# Changing an antibody Fv against a molybdopterin synthase sulfur carrier subunit

The starting design is an antibody Fv that sits across a short helix and the neighbouring strands and loops of its target, the molybdopterin synthase sulfur carrier subunit from Actinomycetes. All structures and binding outcomes here are computed predictions, not measurements.

Target sequence: MSGGVTVRVPRALASIVGGERSVHVPLDTASTVSHVLDVLAGEFPVLGRRIRDETGALRRYVNVYVDGEDVRLLGGVGTAVAPGQELQILQSVAGG

Starting design: VH: QVQLVQSGAEVKKPGSSVKVSCKASGYNFKYMQLEWVRQAPGQGLEWMGIISPIMGITDYNQRFKGRVTITADESTSTAYMELSSLRSEDTAVYYCARLPTKTNIDMDLWGQGTLVTVSS VL: DIVMTQTPLSLSVTPGQPASISCRSSQSLVEDIGNTVLHWYLQKPGQSPQLLIYELSNRASGVPDRFSGSGSGTDFTLKISRVEAEDVGVYYCMQDKRKPPTFGQGTKLEIK

Backbone model:
């Protein structure tokens, strides 16, 4: 918990991350959403392909939240994330 | 209005298949996860599986051993659940339900249920 | 699978009196950041289930404040401070921490 970020995934993706709704990503210090997603994609390639396209951009139907705040309203995938925070991966409500 | 409307009751023989539909209206169908839950007569609730239409992902309760298939048709805003190799134990009311988003976990939307009866 | 066990399985309550329903999970439902992924549903007679409480203690929209949820990692309680006639139905606890999501067997609440 300390020393990382908890990443919650949609229920539809639970099986591709080991059957739980949450994945721990180790972090020693503050980093970015992009880094956390890179770590996830390294461990769970299927998840990586479902949330980002071939260029590495988030798919337009995927929303990411840090502690409940939509990163689109912040710095996008460059948004800061620190150990002890929660990152949520959700489908966009309105799309694109 | 926001609603999920399911297809009507069905009577099926053992060994056959059933396909239940769930039509969404009043929201953007492809952007919401939709799950299926069943309830045998006098029994509790059992999760069957889920679809994310926009992500193109399905996931299933392994207890059904591949007998369940969930699909979606974006053009008609309709999800389908097909259960194959039916047995009498599959007699139940089948519900579709829309999962709320993280930021809007204050709405829970369920279909009216579809009774499927499996008898000889 | 995480097993969810409810007690009692049925409950008969005089209107205006409190009611308490217990639910136990075979594994902890607490996530790394402290969230507890335990939900409560109510199925009124002849109706589809409806979400009542999510993530241990949060009331769903439109749910009266006489309903409250509490608990620890494996032991959970739904309380109704003053039961009303409209509260009749079957109450289910449900976990969403590990696939497959699983429900308790239900607690039927009736009016005396």

Numbering runs sequentially along each chain, without an antibody scheme. Target R11 lies between the antibody chains, forming salt bridges with heavy-chain E35 and light-chain D96. The heavy chain covers target A12, L13, Y61 and Q91, while the light chain meets target R8, E20, R21 and E86.

Each step is compared with the parent sequence, the best design so far, and its changes carry forward only if it comes out ahead.

## Light-chain M94E/P101L

Light-chain M94 grazes target R11, and P101, also in CDR-L3, rests against it. What happens when they become glutamate and leucine?

Predicted affinity decreases sharply. The model finds no reliable placement, so the new contacts are unknown. A buried charge or the loss of proline's rigidity may disturb the site, but the two effects cannot be separated.

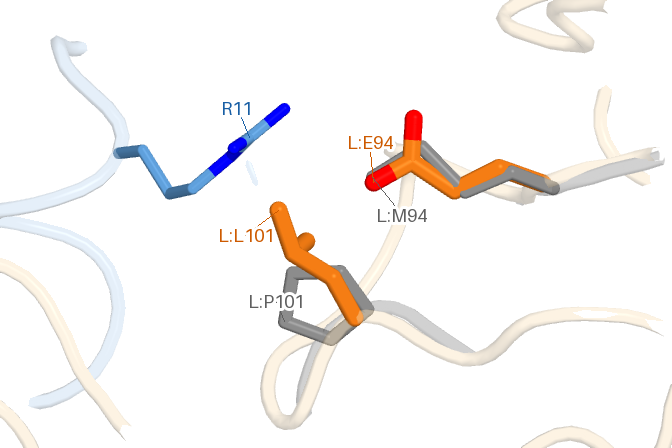
Light-chain M94E/P101L is laid onto the parent's pose near target R11, with old side chains gray, new ones orange and target residues blue. Throughout, dashed lines are the polar contacts of just the one model drawn; some don't hold up in repeat predictions, and the text doesn't count them.

## Light-chain I33V

Light-chain I33, in CDR-L1, lies against target T6 and E86. Does shortening it to valine matter?

The prediction is about level. Valine touches the same two residues, suggesting that the extra methyl group contributes little.

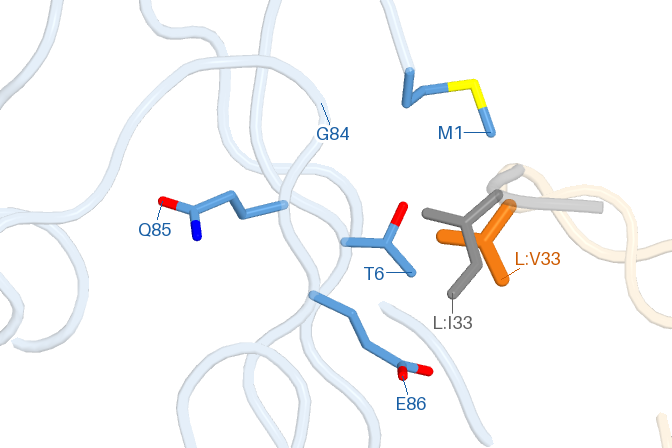
Light-chain I33V is shown with target M1, T6, G84, Q85 and E86.

## Heavy-chain M55S and light-chain E31Q

Heavy-chain M55 touches target L13 and Q91, and its backbone hydrogen-bonds to target R50. Light-chain E31 pairs with target R8 and hydrogen-bonds to target S22. How do serine and glutamine fare in their places?

The variant is far less likely to bind, by the model, and has no dependable pose. Losing hydrophobic bulk, negative charge or both could be responsible.

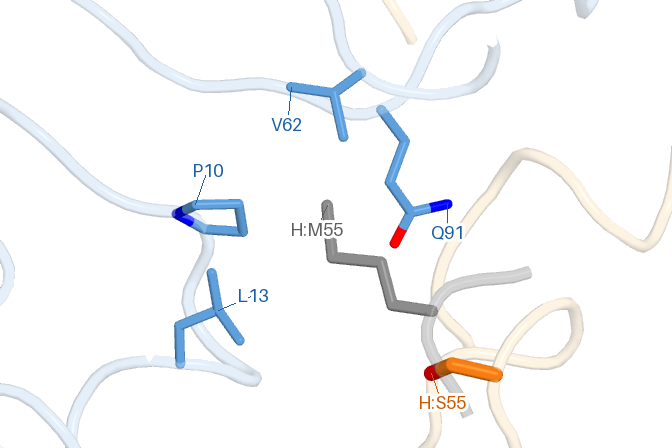
Heavy-chain M55S is laid onto the parent's pose beside target P10, L13, V62 and Q91.

## Light-chain I33K

What if light-chain I33, resting on target T6 and E86, becomes lysine?

Predicted affinity increases greatly, and the change enters the parent sequence. Lysine still lies against target E86 and now forms a salt bridge with it, a likely advantage over both isoleucine and valine. Elsewhere, heavy-chain D106 gains a salt bridge with target R11.

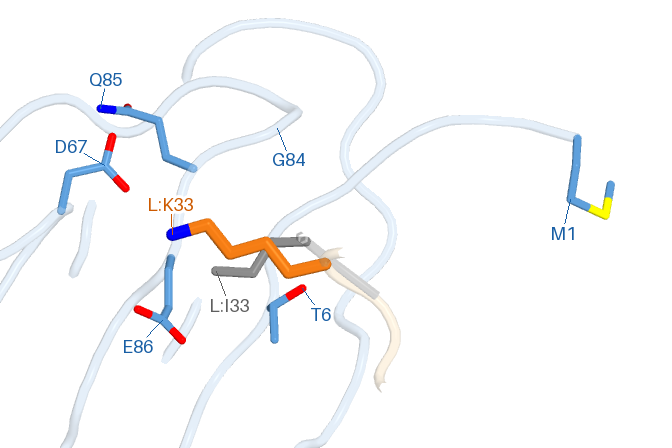
Light-chain I33K is shown with target M1, T6, D67, G84, Q85 and E86.

## Light-chain E55D

Light-chain E55, in CDR-L2, forms a salt bridge with target R8. What does the shorter aspartate do there?

The modelled interaction is essentially unchanged, so glutamate stays. Aspartate makes the same bridge, which suggests that either acid can reach this flexible arginine.

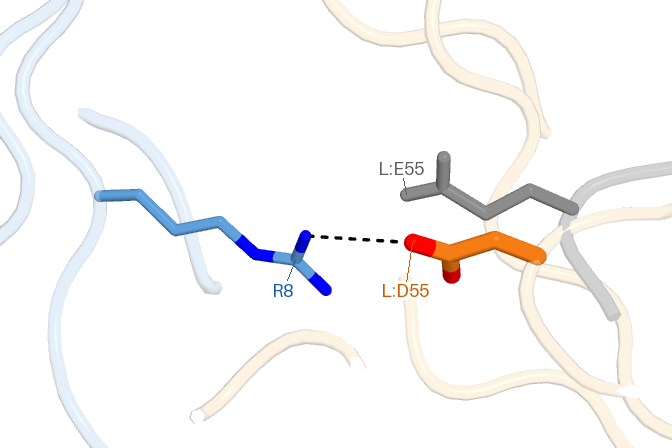
Light-chain E55D appears beside target R8.

## Heavy-chain Q33V and light-chain E31D

Heavy-chain Q33, in CDR-H1, touches target P10 and hydrogen-bonds to the backbone of target R11 and A12. Light-chain E31 hydrogen-bonds to target S22. What follows when they become valine and aspartate?

The pair comes out ahead in the prediction and is carried forward. Valine gives up the hydrogen bonds and only brushes target Q91. Aspartate keeps the bond to target S22 and forms a salt bridge with target R8, despite lying near the like-charged target E86. Heavy-chain T101 also gains a bond to the backbone of target Q91. These gains may outweigh the losses, though neither change can be credited alone.

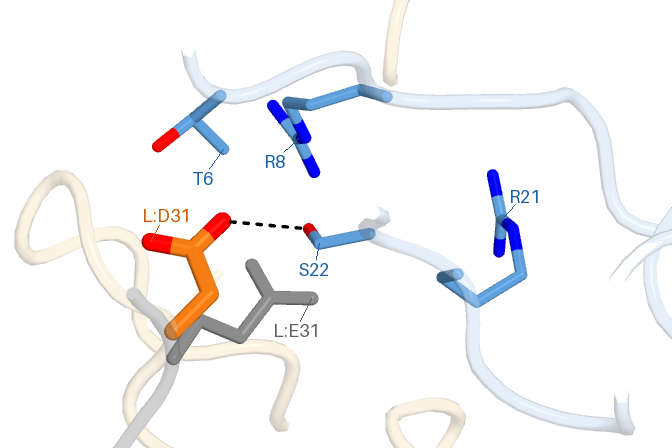
Light-chain E31D is shown with target T6, R8, R21 and S22.

## Heavy-chain L99Y/D106Q

In CDR-H3, heavy-chain L99 leans on target R11 and heavy-chain D106 pairs with its charge. How do tyrosine and glutamine compare?

The modelled interaction gets weaker. Tyrosine keeps the packing and adds a hydrogen bond to target R21, while glutamine reduces the salt bridge to a hydrogen bond. The missing charge is a plausible cause, though the larger ring may contribute.

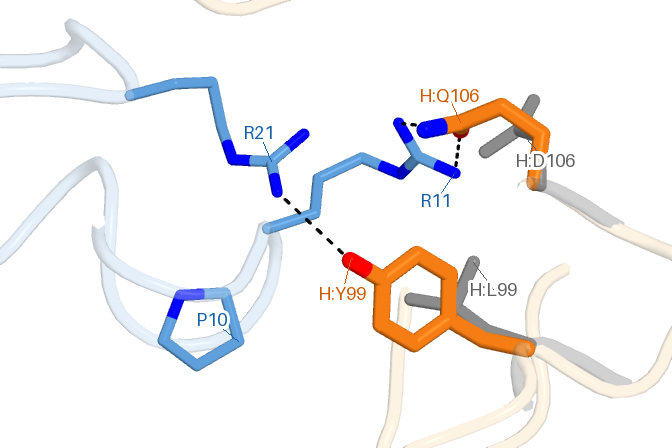
Heavy-chain L99Y/D106Q appears with target P10, R11 and R21.

## Light-chain N35F/K97L

Light-chain N35 touches target R8 and hydrogen-bonds to target E86. Light-chain K97 forms a salt bridge with target E20 and a backbone-to-backbone bond with target R21. What comes of making both hydrophobic?

This step comes out behind in the prediction. Phenylalanine still touches target R8 and leucine keeps the backbone bond, but both side-chain links to the target's glutamates disappear. This charged surface probably prefers polar partners.

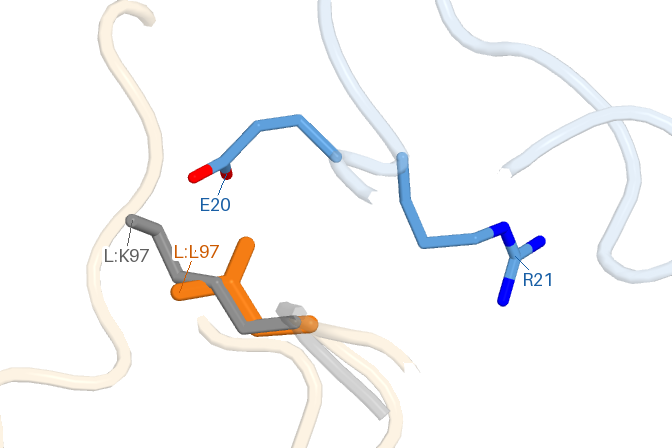
Light-chain K97L is shown beside target E20 and R21.

## Light-chain K97D

And if light-chain K97, the CDR-L3 partner of target E20 and R21, has its charge reversed?

Predicted affinity decreases steeply. Aspartate loses both the salt bridge and the backbone bond, and scarcely reaches target R21. Repulsion from target E20 would explain why this does more harm than the step containing neutral leucine.

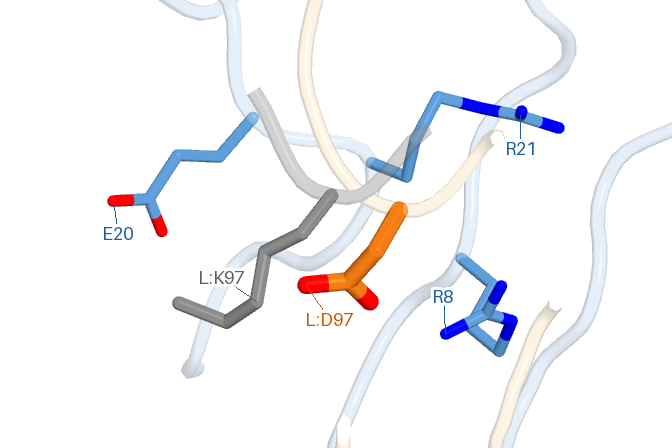
Light-chain K97D is shown with target R8, E20 and R21.

## Heavy-chain D59L

Heavy-chain D59, in CDR-H2, hydrogen-bonds to S15 on the target's helix. What is the effect of leucine here?

By the model, the design is much less likely to bind. Leucine rests on target A12 and S15 but cannot hydrogen-bond through its side chain. The added packing apparently does not replace a small, charged group.

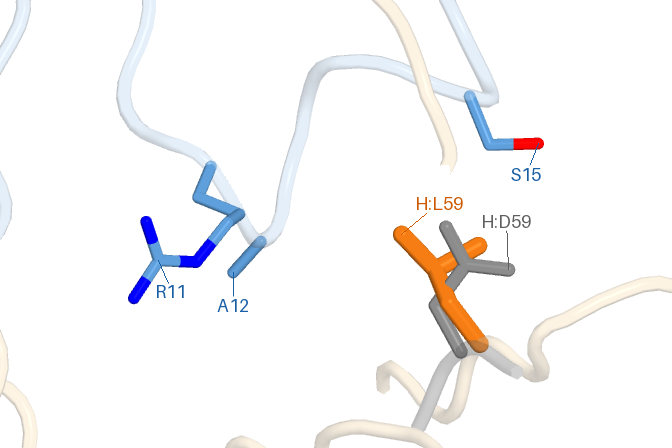
Heavy-chain D59L appears with target R11, A12 and S15.

## Heavy-chain I50L

Heavy-chain I50 sits against target R11 and A12. Does moving its branch point, with leucine, make a difference?

Predicted affinity holds about steady, and isoleucine remains. Leucine covers the same residues, so hydrophobic bulk seems to count for more than exact shape.

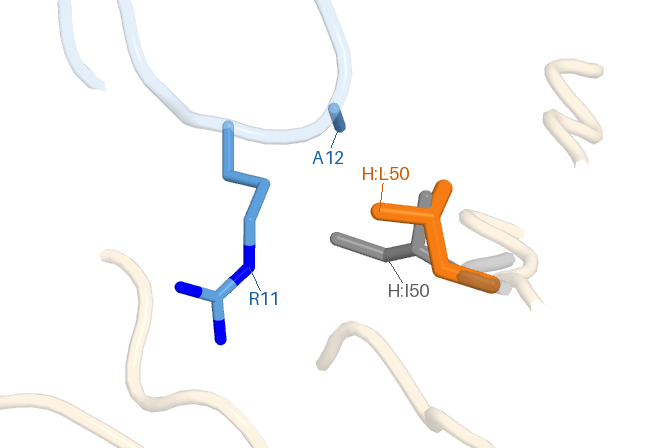
Heavy-chain I50L is shown beside target R11 and A12.

## Light-chain K99M

Light-chain K99, in CDR-L3, hydrogen-bonds to target S15 and lies against target G19, bonding to it backbone to backbone. How does methionine fare?

The modelled interaction gets stronger, and the change joins the parent sequence. Methionine loses the bond to target S15, keeps both contacts with target G19 and settles against target R11 and A14. An uncharged chain probably suits the nonpolar parts of this helix better.

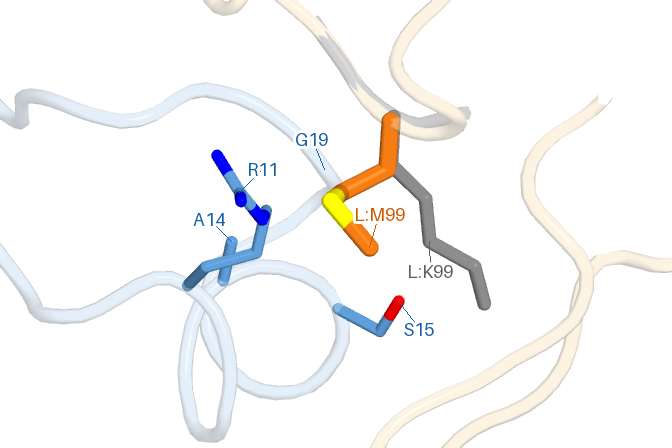
Light-chain K99M is shown with target R11, A14, S15 and G19.

## Heavy-chain S52N

Heavy-chain S52, in CDR-H2, hydrogen-bonds to target Q91. What happens with the longer asparagine?

The prediction hardly moves, so serine stays. Asparagine keeps that bond and adds one to the backbone of target A12, but heavy-chain Y31 and I54 lose contacts with target Q91. The gains and losses may cancel.

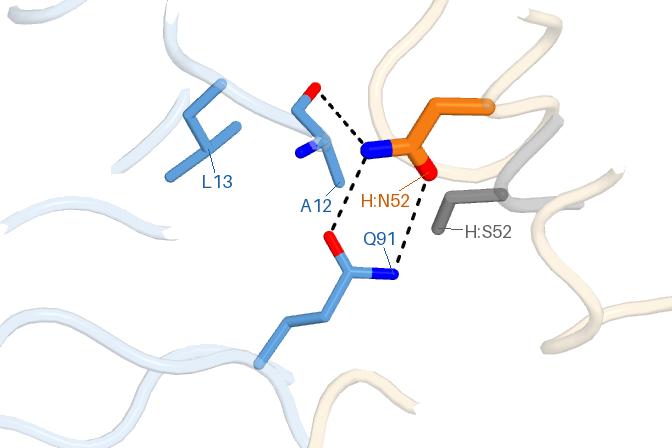
Heavy-chain S52N appears with target A12, L13 and Q91.

## Heavy-chain I57Y

Heavy-chain I57 nestles against target A12, L13 and R50. What does a tyrosine ring do there?

Predicted affinity decreases. Tyrosine keeps target A12 and L13 and reaches target I16, but leaves target R50. The ring may fit less comfortably, though the contacts alone do not settle why.

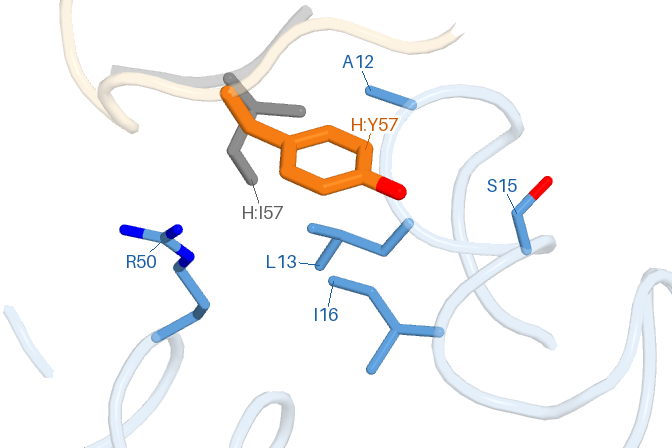
Heavy-chain I57Y is shown with target A12, L13, S15, I16 and R50.

## Heavy-chain I54M

Heavy-chain I54 lies across target Y61 and Q91. How does the more flexible methionine compare?

The two are roughly even in the prediction, and the parent sequence stands. Methionine has the same partners, suggesting that either nonpolar chain serves.

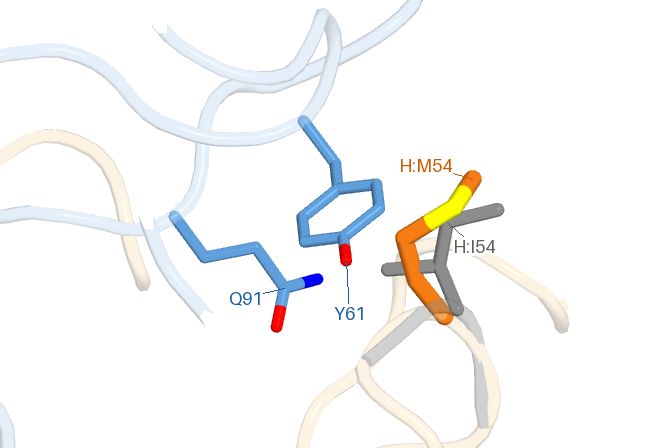
Heavy-chain I54M appears beside target Y61 and Q91.

## Heavy-chain K102G and light-chain V37Y

Heavy-chain K102, in CDR-H3, touches target V93, while light-chain V37, in CDR-L1, has no lasting target contact. What if the first shrinks to glycine and the second grows to tyrosine?

The design is more likely to bind, by the model, and both changes are kept. Glycine bonds backbone to backbone with target Q91. Tyrosine lies against target R8 and R21 and hydrogen-bonds to the former. Glycine may let its loop approach while the ring fills unused space, but their shares are unknown. Heavy-chain D59 trades its hydrogen bond to target S15 for packing, so that bond alone may not explain aspartate's value.

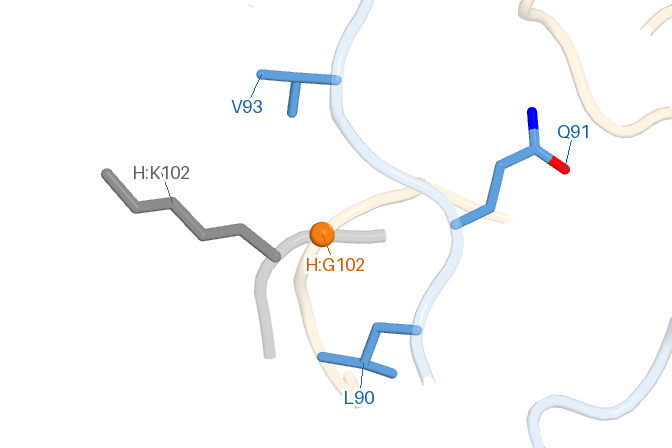
Heavy-chain K102G is shown with target L90, Q91 and V93.

## Heavy-chain M55F

Heavy-chain M55 now touches target L13, Y61 and Q91, with its backbone bonded to target R50. What does phenylalanine bring?

Predicted affinity stays about the same, and methionine is retained. The ring keeps these contacts and adds target V62, while heavy-chain I57 loses target L13 and R50, possibly offsetting the gain.

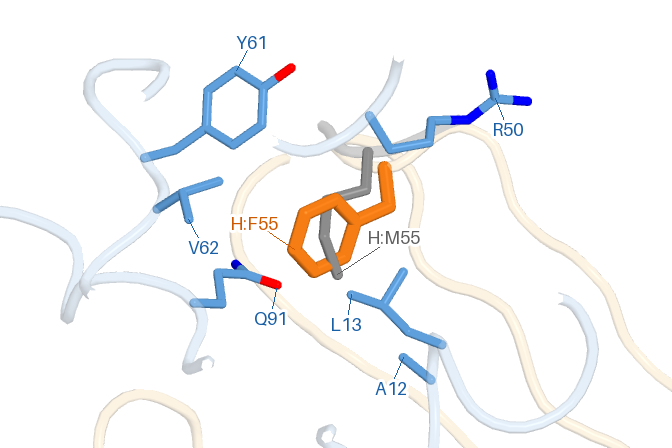
Heavy-chain M55F appears with target A12, L13, R50, Y61, V62 and Q91.

## The resulting design and what the target wants

The best variant carries heavy-chain Q33V/K102G and light-chain E31D/I33K/V37Y/K99M. It comes out far ahead of the start in the prediction, with a confidently modelled interface.

Final design: VH: QVQLVQSGAEVKKPGSSVKVSCKASGYNFKYMVLEWVRQAPGQGLEWMGIISPIMGITDYNQRFKGRVTITADESTSTAYMELSSLRSEDTAVYYCARLPTGTNIDMDLWGQGTLVTVSS VL: DIVMTQTPLSLSVTPGQPASISCRSSQSLVDDKGNTYLHWYLQKPGQSPQLLIYELSNRASGVPDRFSGSGSGTDFTLKISRVEAEDVGVYYCMQDKRMPPTFGQGTKLEIK

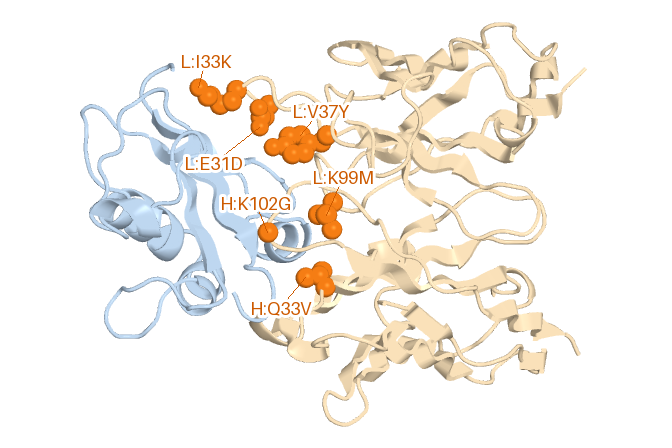
The whole complex shows the target in pale blue and the binder in pale orange, with side chains that differ from the start as orange spheres.

The predictions favor acids around the target's arginines: heavy-chain E35 and D106 and light-chain D96 at target R11, and either acid at light-chain 55 facing target R8. They also favor packing against those arginines, from heavy-chain L99 and light-chain M99 and possibly light-chain Y37. Near target E86 and E20, they prefer lysines at light-chain 33 and 97, although light-chain K33 ends up touching target E86 without its salt bridge.

Across target A12, L13, Y61 and Q91, the favored side chains are nonpolar ones at heavy-chain 50, 54, 55 and 57, with some latitude at the first three. Heavy-chain S52 and the backbones of heavy-chain Y31 and G102 supply hydrogen bonds to target Q91.

The predictions disfavor aspartate at light-chain 97, leucine at heavy-chain 59 and tyrosine at heavy-chain 57. Less certainly, since the changes come in pairs, they argue against reshaping the site around target R11, shrinking heavy-chain M55 or removing the polar partners of the target's charged residues.